Designing a minibinder against a clostridial surface repeat protein

How do you hold on to a surface made largely of loops, where aromatic rings lie among asparagines, backbone groups and charged side chains? Covering a nonpolar patch is generally favorable, but a polar group buried along with it needs a partner to replace its water. That is the problem posed by our target, the bacterial surface protein 26-residue repeat from Clostridia.

Here is the target: MSIIEAAIYGKIQKLSGDLKPFTPEERKELEECKKQIENYKVQVSTYESEIAEKNNQIAEKDIEIKNSKQKADTYESVLTGEVTEFVIPSEWTEIRRGAFNACTKLTSVTLSDSITIIGVTAFNFCSSLESINIPDGVTEIRDNAFYGCASLVNMTISNTVTKLGKSVFINCSNLTNVTLGSGFNCNGLDLSPSTKYSVDTLVAMLTALADRTGQTAYILTLGATNLAKLSDAQKAIATNKNWTLA

And here is the starting minibinder, 91 residues long: MTSADDFTPDEIEAMRELSRRFAPVLGIPFPDDGNDLWYYNLASGVIDFFVPDAGLEEQRQFLRDFRAGKYAGITAEELRQAKRRSNLRRL

A model of the two together, with the target as the first chain:
């Protein structure tokens, strides 16, 4: 049997349709192609899974970018000093030095309970700020923090405040309604830049002072004009608790 | 941190000049009453926009540059941008 005759029989079998088997070589090639197709299917499935995971990561990053942009837009007026009203985020543990320096259009700020320190010059020249509540948790108010808050009328200071810097309330000449937290115990509070306190307001301040009997005397500075509004009995509210009125 | 007492009378006068220049730009009335602490506090605040956390010598250098005319052309917008950059470092 010649090689040519064998090839003819193989070709006839192939042409008579799918009822005839392939040659051994044709079967081997077909099985290799089937293997390769299956390998590609697995590889494509792997890539599809990787693409799906990357799409999920992209969606997560898009949310993060959107949130960062919204935060930046919210703070833009603070950054430029054009802010009129602001609520301190609960994530802040301090108001950093100069955070609202020369924010002259700021009329209202709400401090969150998470704040422990009001930094140097934090509200320096906030000349339109009308009120401030210094909440529980604030322990320190640093130098010049409210310097030049010339429109400040209403202020509360929690009894948690134990440290005051220099010149904190200089030029706060419109302070009228100042409330000290009961048991107030901070040396060197100077409220003399304003003379607009009523007798009732001054007496309430003295009543709020912590009793320092048996301890070093602390100083509350009201200034001569405010002191002249008080009787000796009213001043004794503070001096009987070992406070020096200046 | 610096205080007004760190500066000579001539440097306080330069701070008065700087305050007179920039208080109107900030919408702050300028007091012509010799209030050296006021002049120091406003001037040091403005310097802080351009030179964040400026120490004593940096403030002195700024005052010399101001008197030499370096900042004569600063617009309200340029001051807002300086404030913005300083605040970005703090937020």
């Amino acid at each position: 049997m010649s090689i040519i005759e064998a090839a003819i029989y193989g070709k006839i079998q192939k042409l008579s349709g799918d009822l005839k088997p392939f040659t051994p070589e044709e079967r081997k090639e077909l099985e290799e192609c089937k293997k390769q197709i299956e390998n590609y299917k697995v590889q494509v499935s792997t890539y599809e899974s990787e693409i799906a995971e990357k799409n999920n990561q992209i969606a997560e990053k898009d949310i993060e970018i959107k949130n960062s942009k919204q935060k930046a837009d919210t703070y833009e007026s603070v950054l430029t000093g054009e802010v009129t009203e602001f609520v301190i985020p609960s994530e802040w543990t301090e108001i950093r030095r100069g955070a609202f320096n020369a924010c002259t259009k700021l009329t209202s700020v709400t401090l969150s309970d998470s704040i422990t320190i009001i930094g140097v010059t934090a509200f320096n020249f906030c000349s339109s700020l009308e009120s401030i509540n210094i909440p529980d948790g604030v322990t320190e108010i640093r130098d010049n923090a409210f310097y030049g808050c010339a429109s400040l009328v209403n202020m509360t200071i929690s009894n948690t405040v134990t440290k005051l810097g220099k010149s904190v309330f200089i030029n706060c000449s419109n302070l009228t309604n100042v409330t000290l937290g009961s048991g107030f115990n901070c040396n060197g509070l100077d409220l003399s830049p304003s003379t607009k306190y009523s007798v009732d307001t001054l007496v309430a301040m003295l009543t709020a002072l912590a009793d320092r009997t048996g301890q070093t005397a602390y100083i509350l500075t009201l200034g001569a004009t405010n002191l002249a509004k008080l009787s000796d009995a009213q001043k004794a509210i503070a001096t009987n608790k070992n406070w020096t009125l200046a | 941190m610096t205080s007004a007492d760190d500066f000579t009378p001539d440097e306080i006068e330069a701070m008065r000049e700087l305050s007179r220049r920039f208080a109107p730009v900030l919408g702050i009335p300028f007091p012509d009453d010799g209030n050296d602490l006021w002049y120091y506090n406003l001037a040091s605040g403005v310097i802080d926009f351009f030179v964040p956390d400026a120490g004593l010598e940096e403030q002195r250098q700024f005052l010399r540059d101001f008197r030499a005319g370096k900042y004569a052309g600063i617009t309200a917008e340029e001051l807002r941008q300086a404030k913005r950059r300083s605040n970005l470092r703090r937020l």

Every structure and binding change we discuss is a computed prediction, not an experimental observation. Edits are always to the binder, and each variant is built on the best design so far.

We begin with D53S and R90Y. Relative to the starting design, they make the predicted interaction neither stronger nor weaker. D53 forms a salt bridge with target R97, which serine only grazes. R90 rests against target R96 and hydrogen-bonds to it through backbone, but sits near the like charge of R97; tyrosine lies against R97 instead. Relief of that repulsion may offset the lost bridge. We keep the starting design.

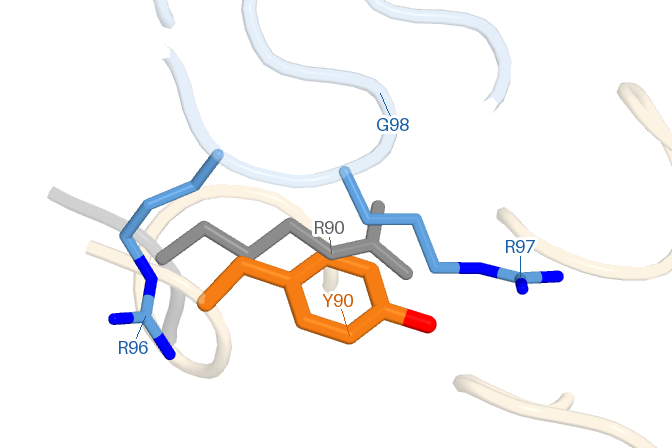
R90Y beside target R96, R97 and G98, with the old side chain gray, the new one orange and target residues blue. In every panel, a dashed line is a polar contact in that particular model; the text goes by what most predictions agree on, which may be fewer bonds.

The L26V and R80L variant is predicted to engage the target less strongly. L26, in helix 1, touches target A102 and makes a backbone hydrogen bond to T104, while R80, in helix 4, just brushes target T80 and E82. The variant cannot be placed reliably, and either edit could be responsible.

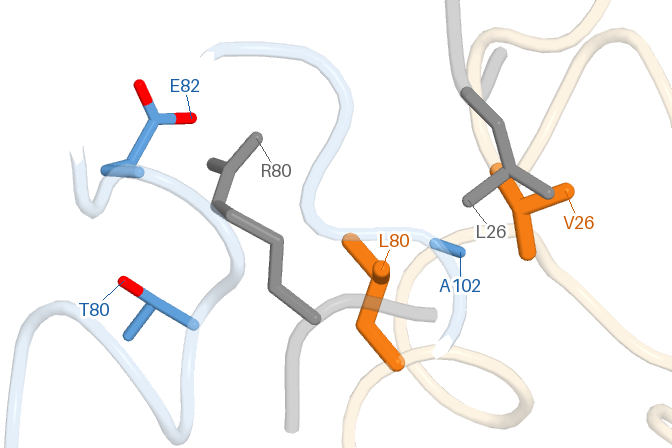
L26V and R80L with target T80, E82 and A102.

The K83N variant is expected to lose a great deal of affinity. From helix 4, K83 lies along target T80 and G81 and hydrogen-bonds to the backbone of A102. We have no trustworthy structure with asparagine, but it is plausibly too short to do both jobs.

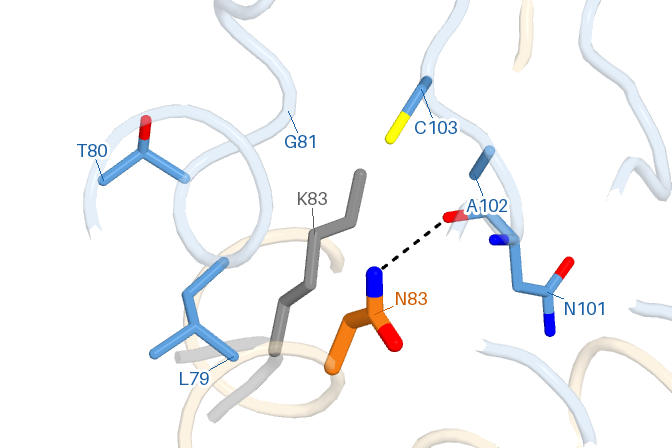
K83N near target T80, G81, N101 and A102.

Assessing W38V, we find the binder far underperforms the starting design in predicted binding. W38, in helix 2, leans on target F125 and makes a backbone hydrogen bond to Y147. The new arrangement is uncertain, though small, branched valine probably cannot cover F125 as a broad ring does.

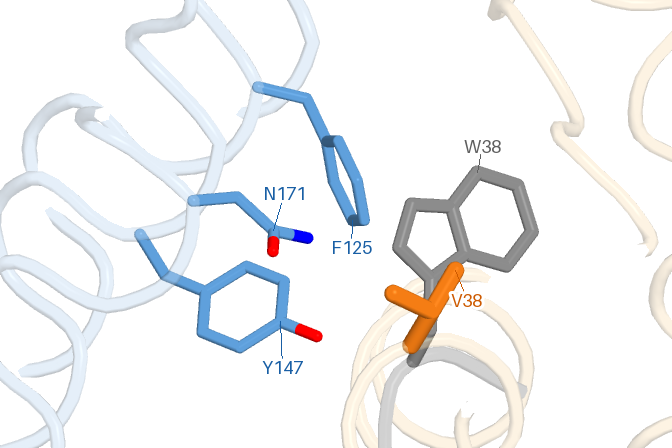
W38V with target F125, Y147 and N171.

Now, when it comes to L26F with K83E, modelled binding gets much worse. A bulkier residue replaces the leucine beside target A102, and glutamate cannot donate a hydrogen bond to the target backbone as lysine can. Either might hurt, but no dependable complex emerges to tell us.

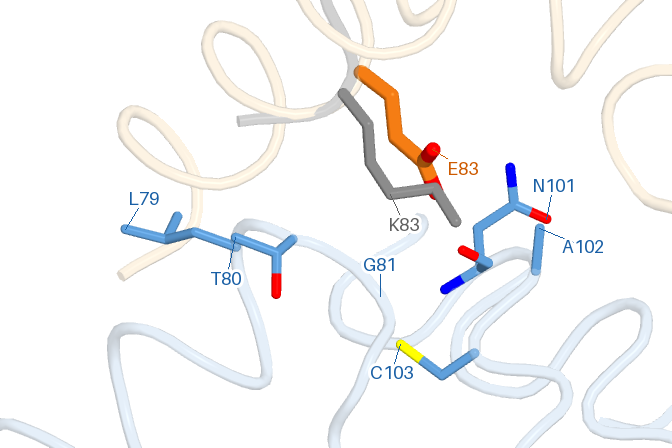
K83E near target T80, G81, N101 and A102.

In silico, the affinity of the L26N and L88F variant declines sharply. The two leucines make nonpolar contacts, L26 with target A102 and L88, in helix 4, with target L79. Making one polar and enlarging the other may spoil that fit, although where this variant sits is unresolved.

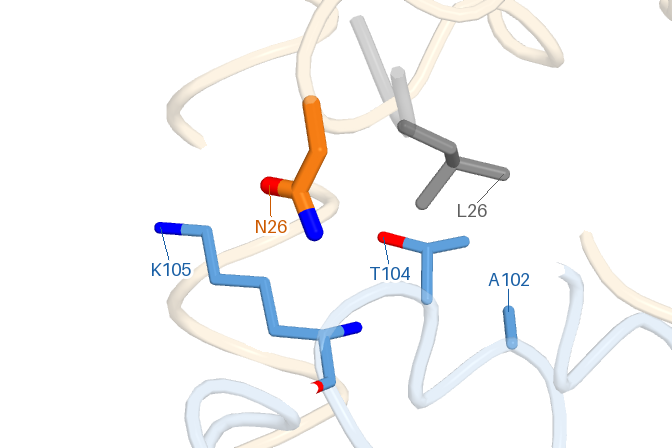
L26N near target A102, T104 and K105, with the variant laid onto the earlier design's pose.

Relative to the starting design, L42S and D53H make the predicted interaction far weaker. Serine strips away the hydrocarbon that helix 2 presses against target F125, and histidine removes a negative charge paired with target R97. Both losses are plausible causes, with no convincing pose to check them against. None of the edits so far is carried forward.

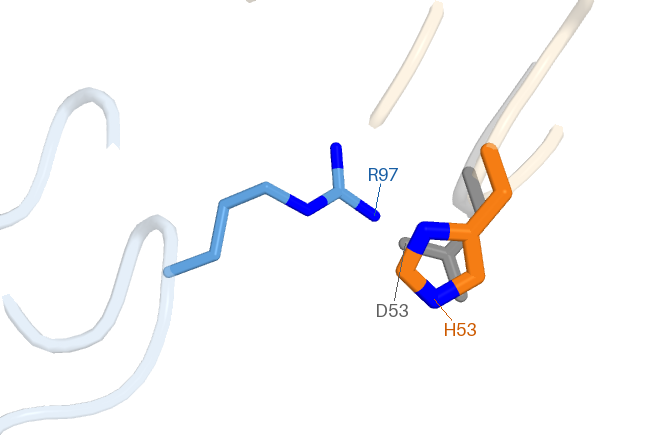
D53H beside target R97, with the variant superimposed on the earlier design's pose.

The M1E variant is predicted to engage the target much more strongly. Methionine, at the binder's N-terminus, simply rests on target R97 and V120. Glutamate keeps the V120 contact and forms a salt bridge with R97, so the likely gain is charge pairing at little cost in packing. Elsewhere, binder R80 and R84 settle against target E82 and E76, while binder N87 and L91 lose contacts with target V78 and L79, respectively. This becomes the best design so far.

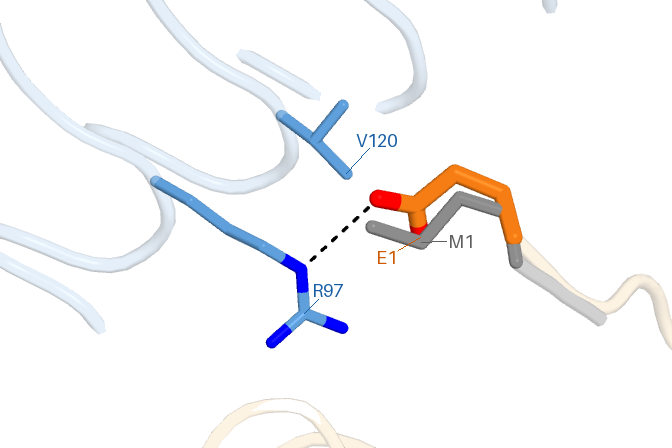
M1E with target R97 and V120.

On that background, the D53E and R90Q variant is expected to lose much of its affinity. Glutamine still touches target R96 and removes a repulsive charge, but E53 holds no lasting contact where aspartate bridged to target R97. Binder G45 also loses its backbone hydrogen bond to target N101. Perhaps the longer acid is poorly placed, yet that bridge was lost earlier without net harm, so its loss is an incomplete explanation.

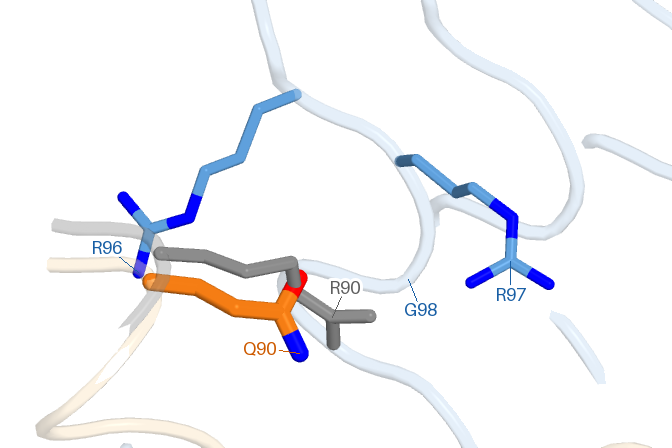
R90Q beside target R96, R97 and G98.

Assessing L26A with I28V, we see predicted binding fall far below that of the best design so far. Alanine hardly reaches target A102, and valine, in the following loop, keeps target F125, but neither holds target T104 any longer. The binder shifts, bringing L88 onto target K71 and A72 and breaking, among other contacts, the bridge from D53 to target R97. Trimming both side chains seems to unseat the wider interface.

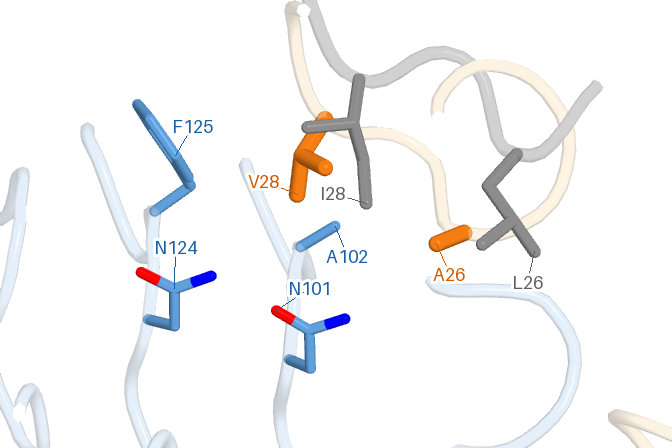
I28V and L26A near target N101, A102, N124 and F125, with the old binder laid onto the new pose.

When it comes to Q59M, computed binding gets worse. This helix 3 position has no persistent contact with the target as either residue, and binder R90 even gains a backbone hydrogen bond to target R96. The contacts do not explain this result.

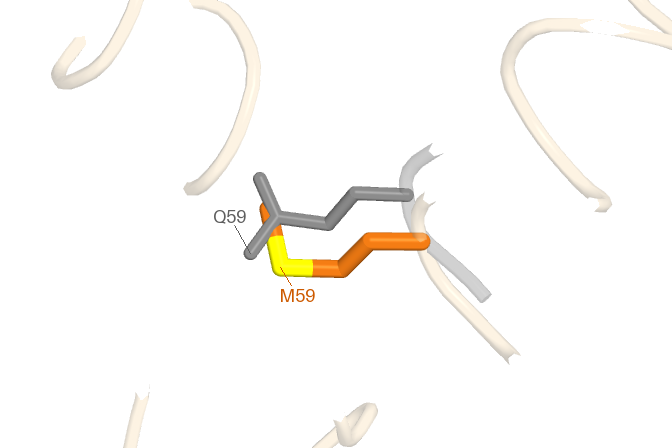
Q59M, with no target residue close enough to draw.

In silico, the affinity of the L42I and R80N variant drops steeply. L42 sits against target F125, and R80 by now forms a salt bridge with target E82. Isoleucine branches closer to the backbone and asparagine has no charge, so both contacts could suffer, though the variant's placement is too uncertain to say.

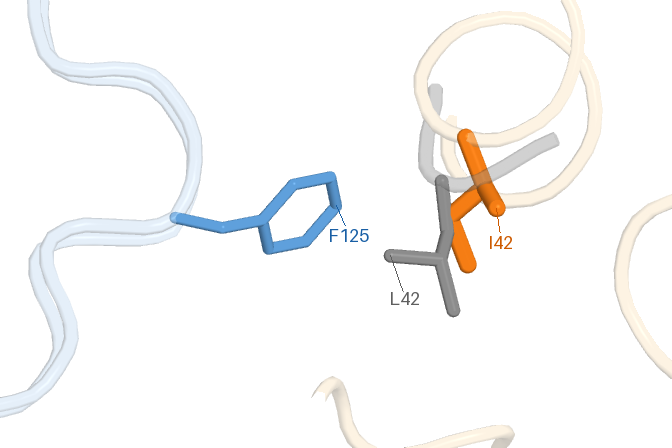
L42I beside target F125.

Relative to the best design so far, P31E and W38F leave the predicted interaction about the same. Loop position 31 stays clear of the target. Phenylalanine preserves tryptophan's contact with target F125 and the backbone hydrogen bond to Y147, suggesting that a smaller ring can serve where valine could not. Nearby, binder L37 picks up target I170 while binder I28 lets go of target T104. We do not adopt this pair.

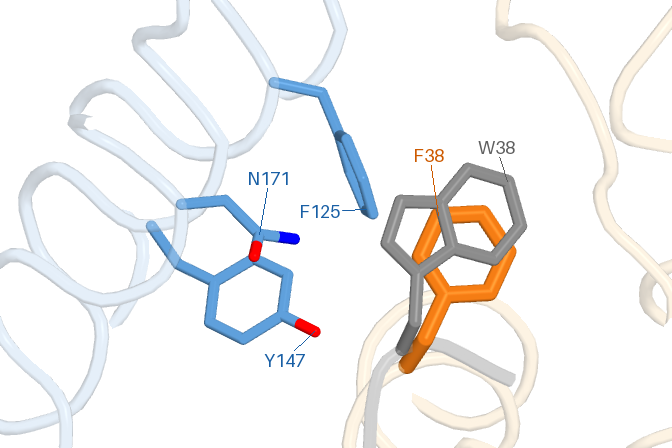
W38F with target F125, Y147 and N171.

The F49L and K83L variant is expected to suffer a large loss of affinity. Both original residues meet target N101: F49, in helix 2, lies against it, and K83 in this design hydrogen-bonds to its backbone. Leucine offers neither a flat ring nor a side-chain donor. No reliable pose is available, but the result echoes the earlier sensitivity at position 83. We still carry only M1E.

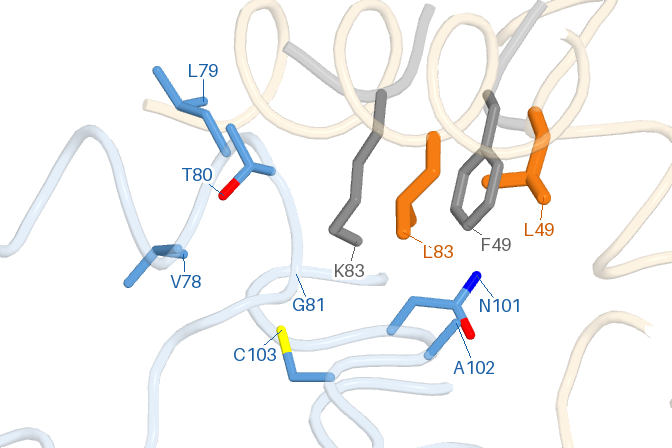
K83L and F49L near target T80, G81, N101 and A102.

Assessing N35D with G45S, we find the binder outperforms the best design so far in predicted binding. Glycine, in helix 2, offers target N101 only a backbone hydrogen bond, whereas serine bonds to both N101 and N124. Loop residue 35 goes from no lasting contact to skimming target Y147, and binder W38 and F49 gain contacts with target Y147 and A102. A small hydroxyl between two amides is an appealing explanation, though the edits are not tested separately. Both go forward.

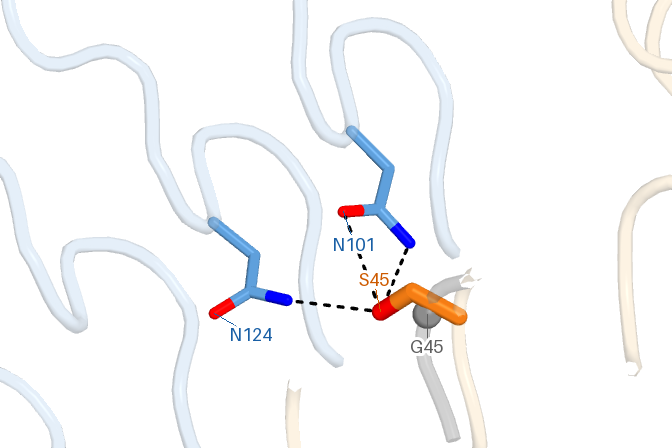
G45S with target N101 and N124.

Now, when it comes to D33N with W38F, modelled binding gets better. Loop position 33 has no stable target contact before or after. F38 retains target F125 and the backbone bond to Y147, while giving up packing against Y147. Binder E1, L37 and K83 gain packing with target R97, I170 and A102, respectively, as binder L26 loses its contacts. W38F earlier appeared in a neutral pair, so we cannot credit it alone. We keep both edits.

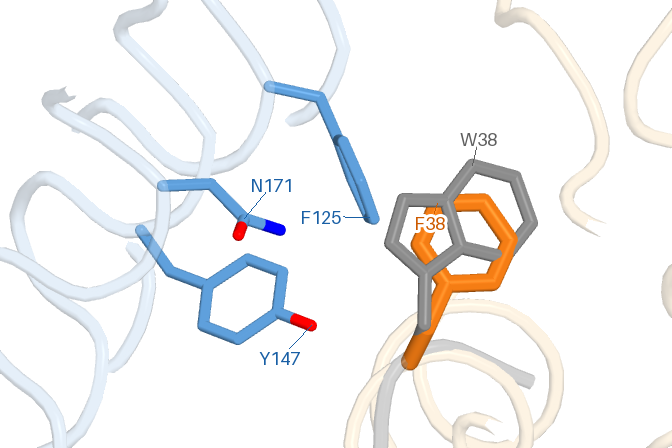
W38F alongside target F125, Y147 and N171.

In silico, the N87H variant's affinity is on par with the best design so far. By now N87, in helix 4, nestles against target L79 and A99 and hydrogen-bonds to the backbone of G98, A99 and N101. Histidine keeps only the N101 bond. That polar link may suffice, though it is unclear why the other losses cost so little. Asparagine stays.

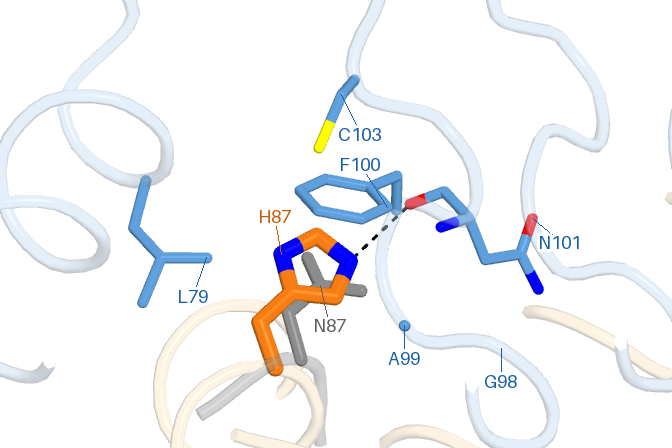
N87H near target L79, G98, A99 and N101.

Relative to the best design so far, N87F makes the predicted interaction far weaker. The ring touches target Y75, V78 and L79, but all of asparagine's hydrogen bonds disappear, and binder R90 and L91 lose contact with target A99 and F100. Since histidine's ring is tolerated, the likely problem is leaving the target backbone without a polar partner, perhaps compounded by extra bulk.

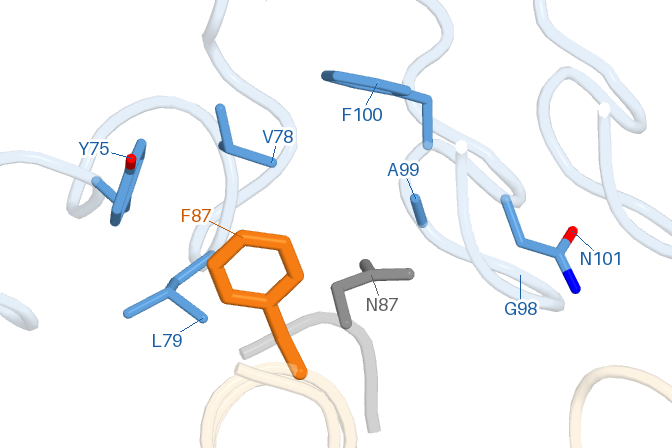
N87F near target Y75, V78, L79, A99 and N101.

The best design overall therefore carries M1E, D33N, N35D, W38F and G45S. It is predicted to bind far better than the start, with a confidently modelled interface.

Its sequence is: ETSADDFTPDEIEAMRELSRRFAPVLGIPFPDNGDDLFYYNLASSVIDFFVPDAGLEEQRQFLRDFRAGKYAGITAEELRQAKRRSNLRRL

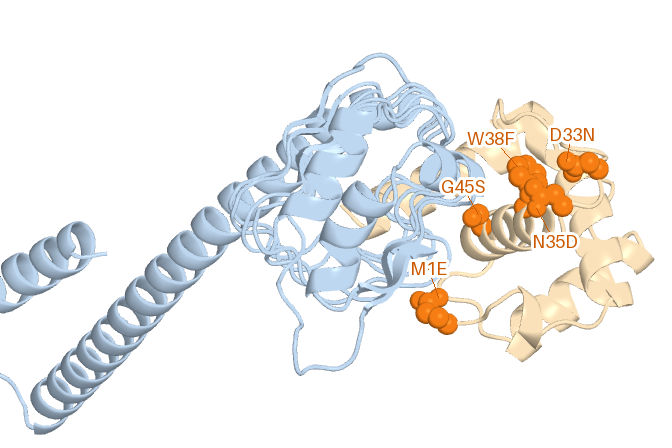
The final complex, with the target pale blue, the binder pale orange and side chains that differ from the start as orange spheres.

So what does this target want? The predictions favor acidic side chains around target R97, supplied by binder E1, D48 and D53, with another salt bridge joining binder R84 to target E76. They favor nonpolar cover over target F125 and Y147, from binder I28, L37, L42 and an aromatic ring at 38. Binder L88 and L91 similarly cover the patch around target Y75, L79 and W92.

Around target N101 and N124, the predictions favor hydrogen-bonding partners: binder N41, a small hydroxyl at 45, and asparagine or histidine at 87, flanked by F49 and a long lysine at 83. They argue against valine at 38, asparagine at 83, phenylalanine at 87 and, for unclear reasons, methionine at 59. Changes at 26 and 42 also deserve caution, although that evidence comes only from paired edits.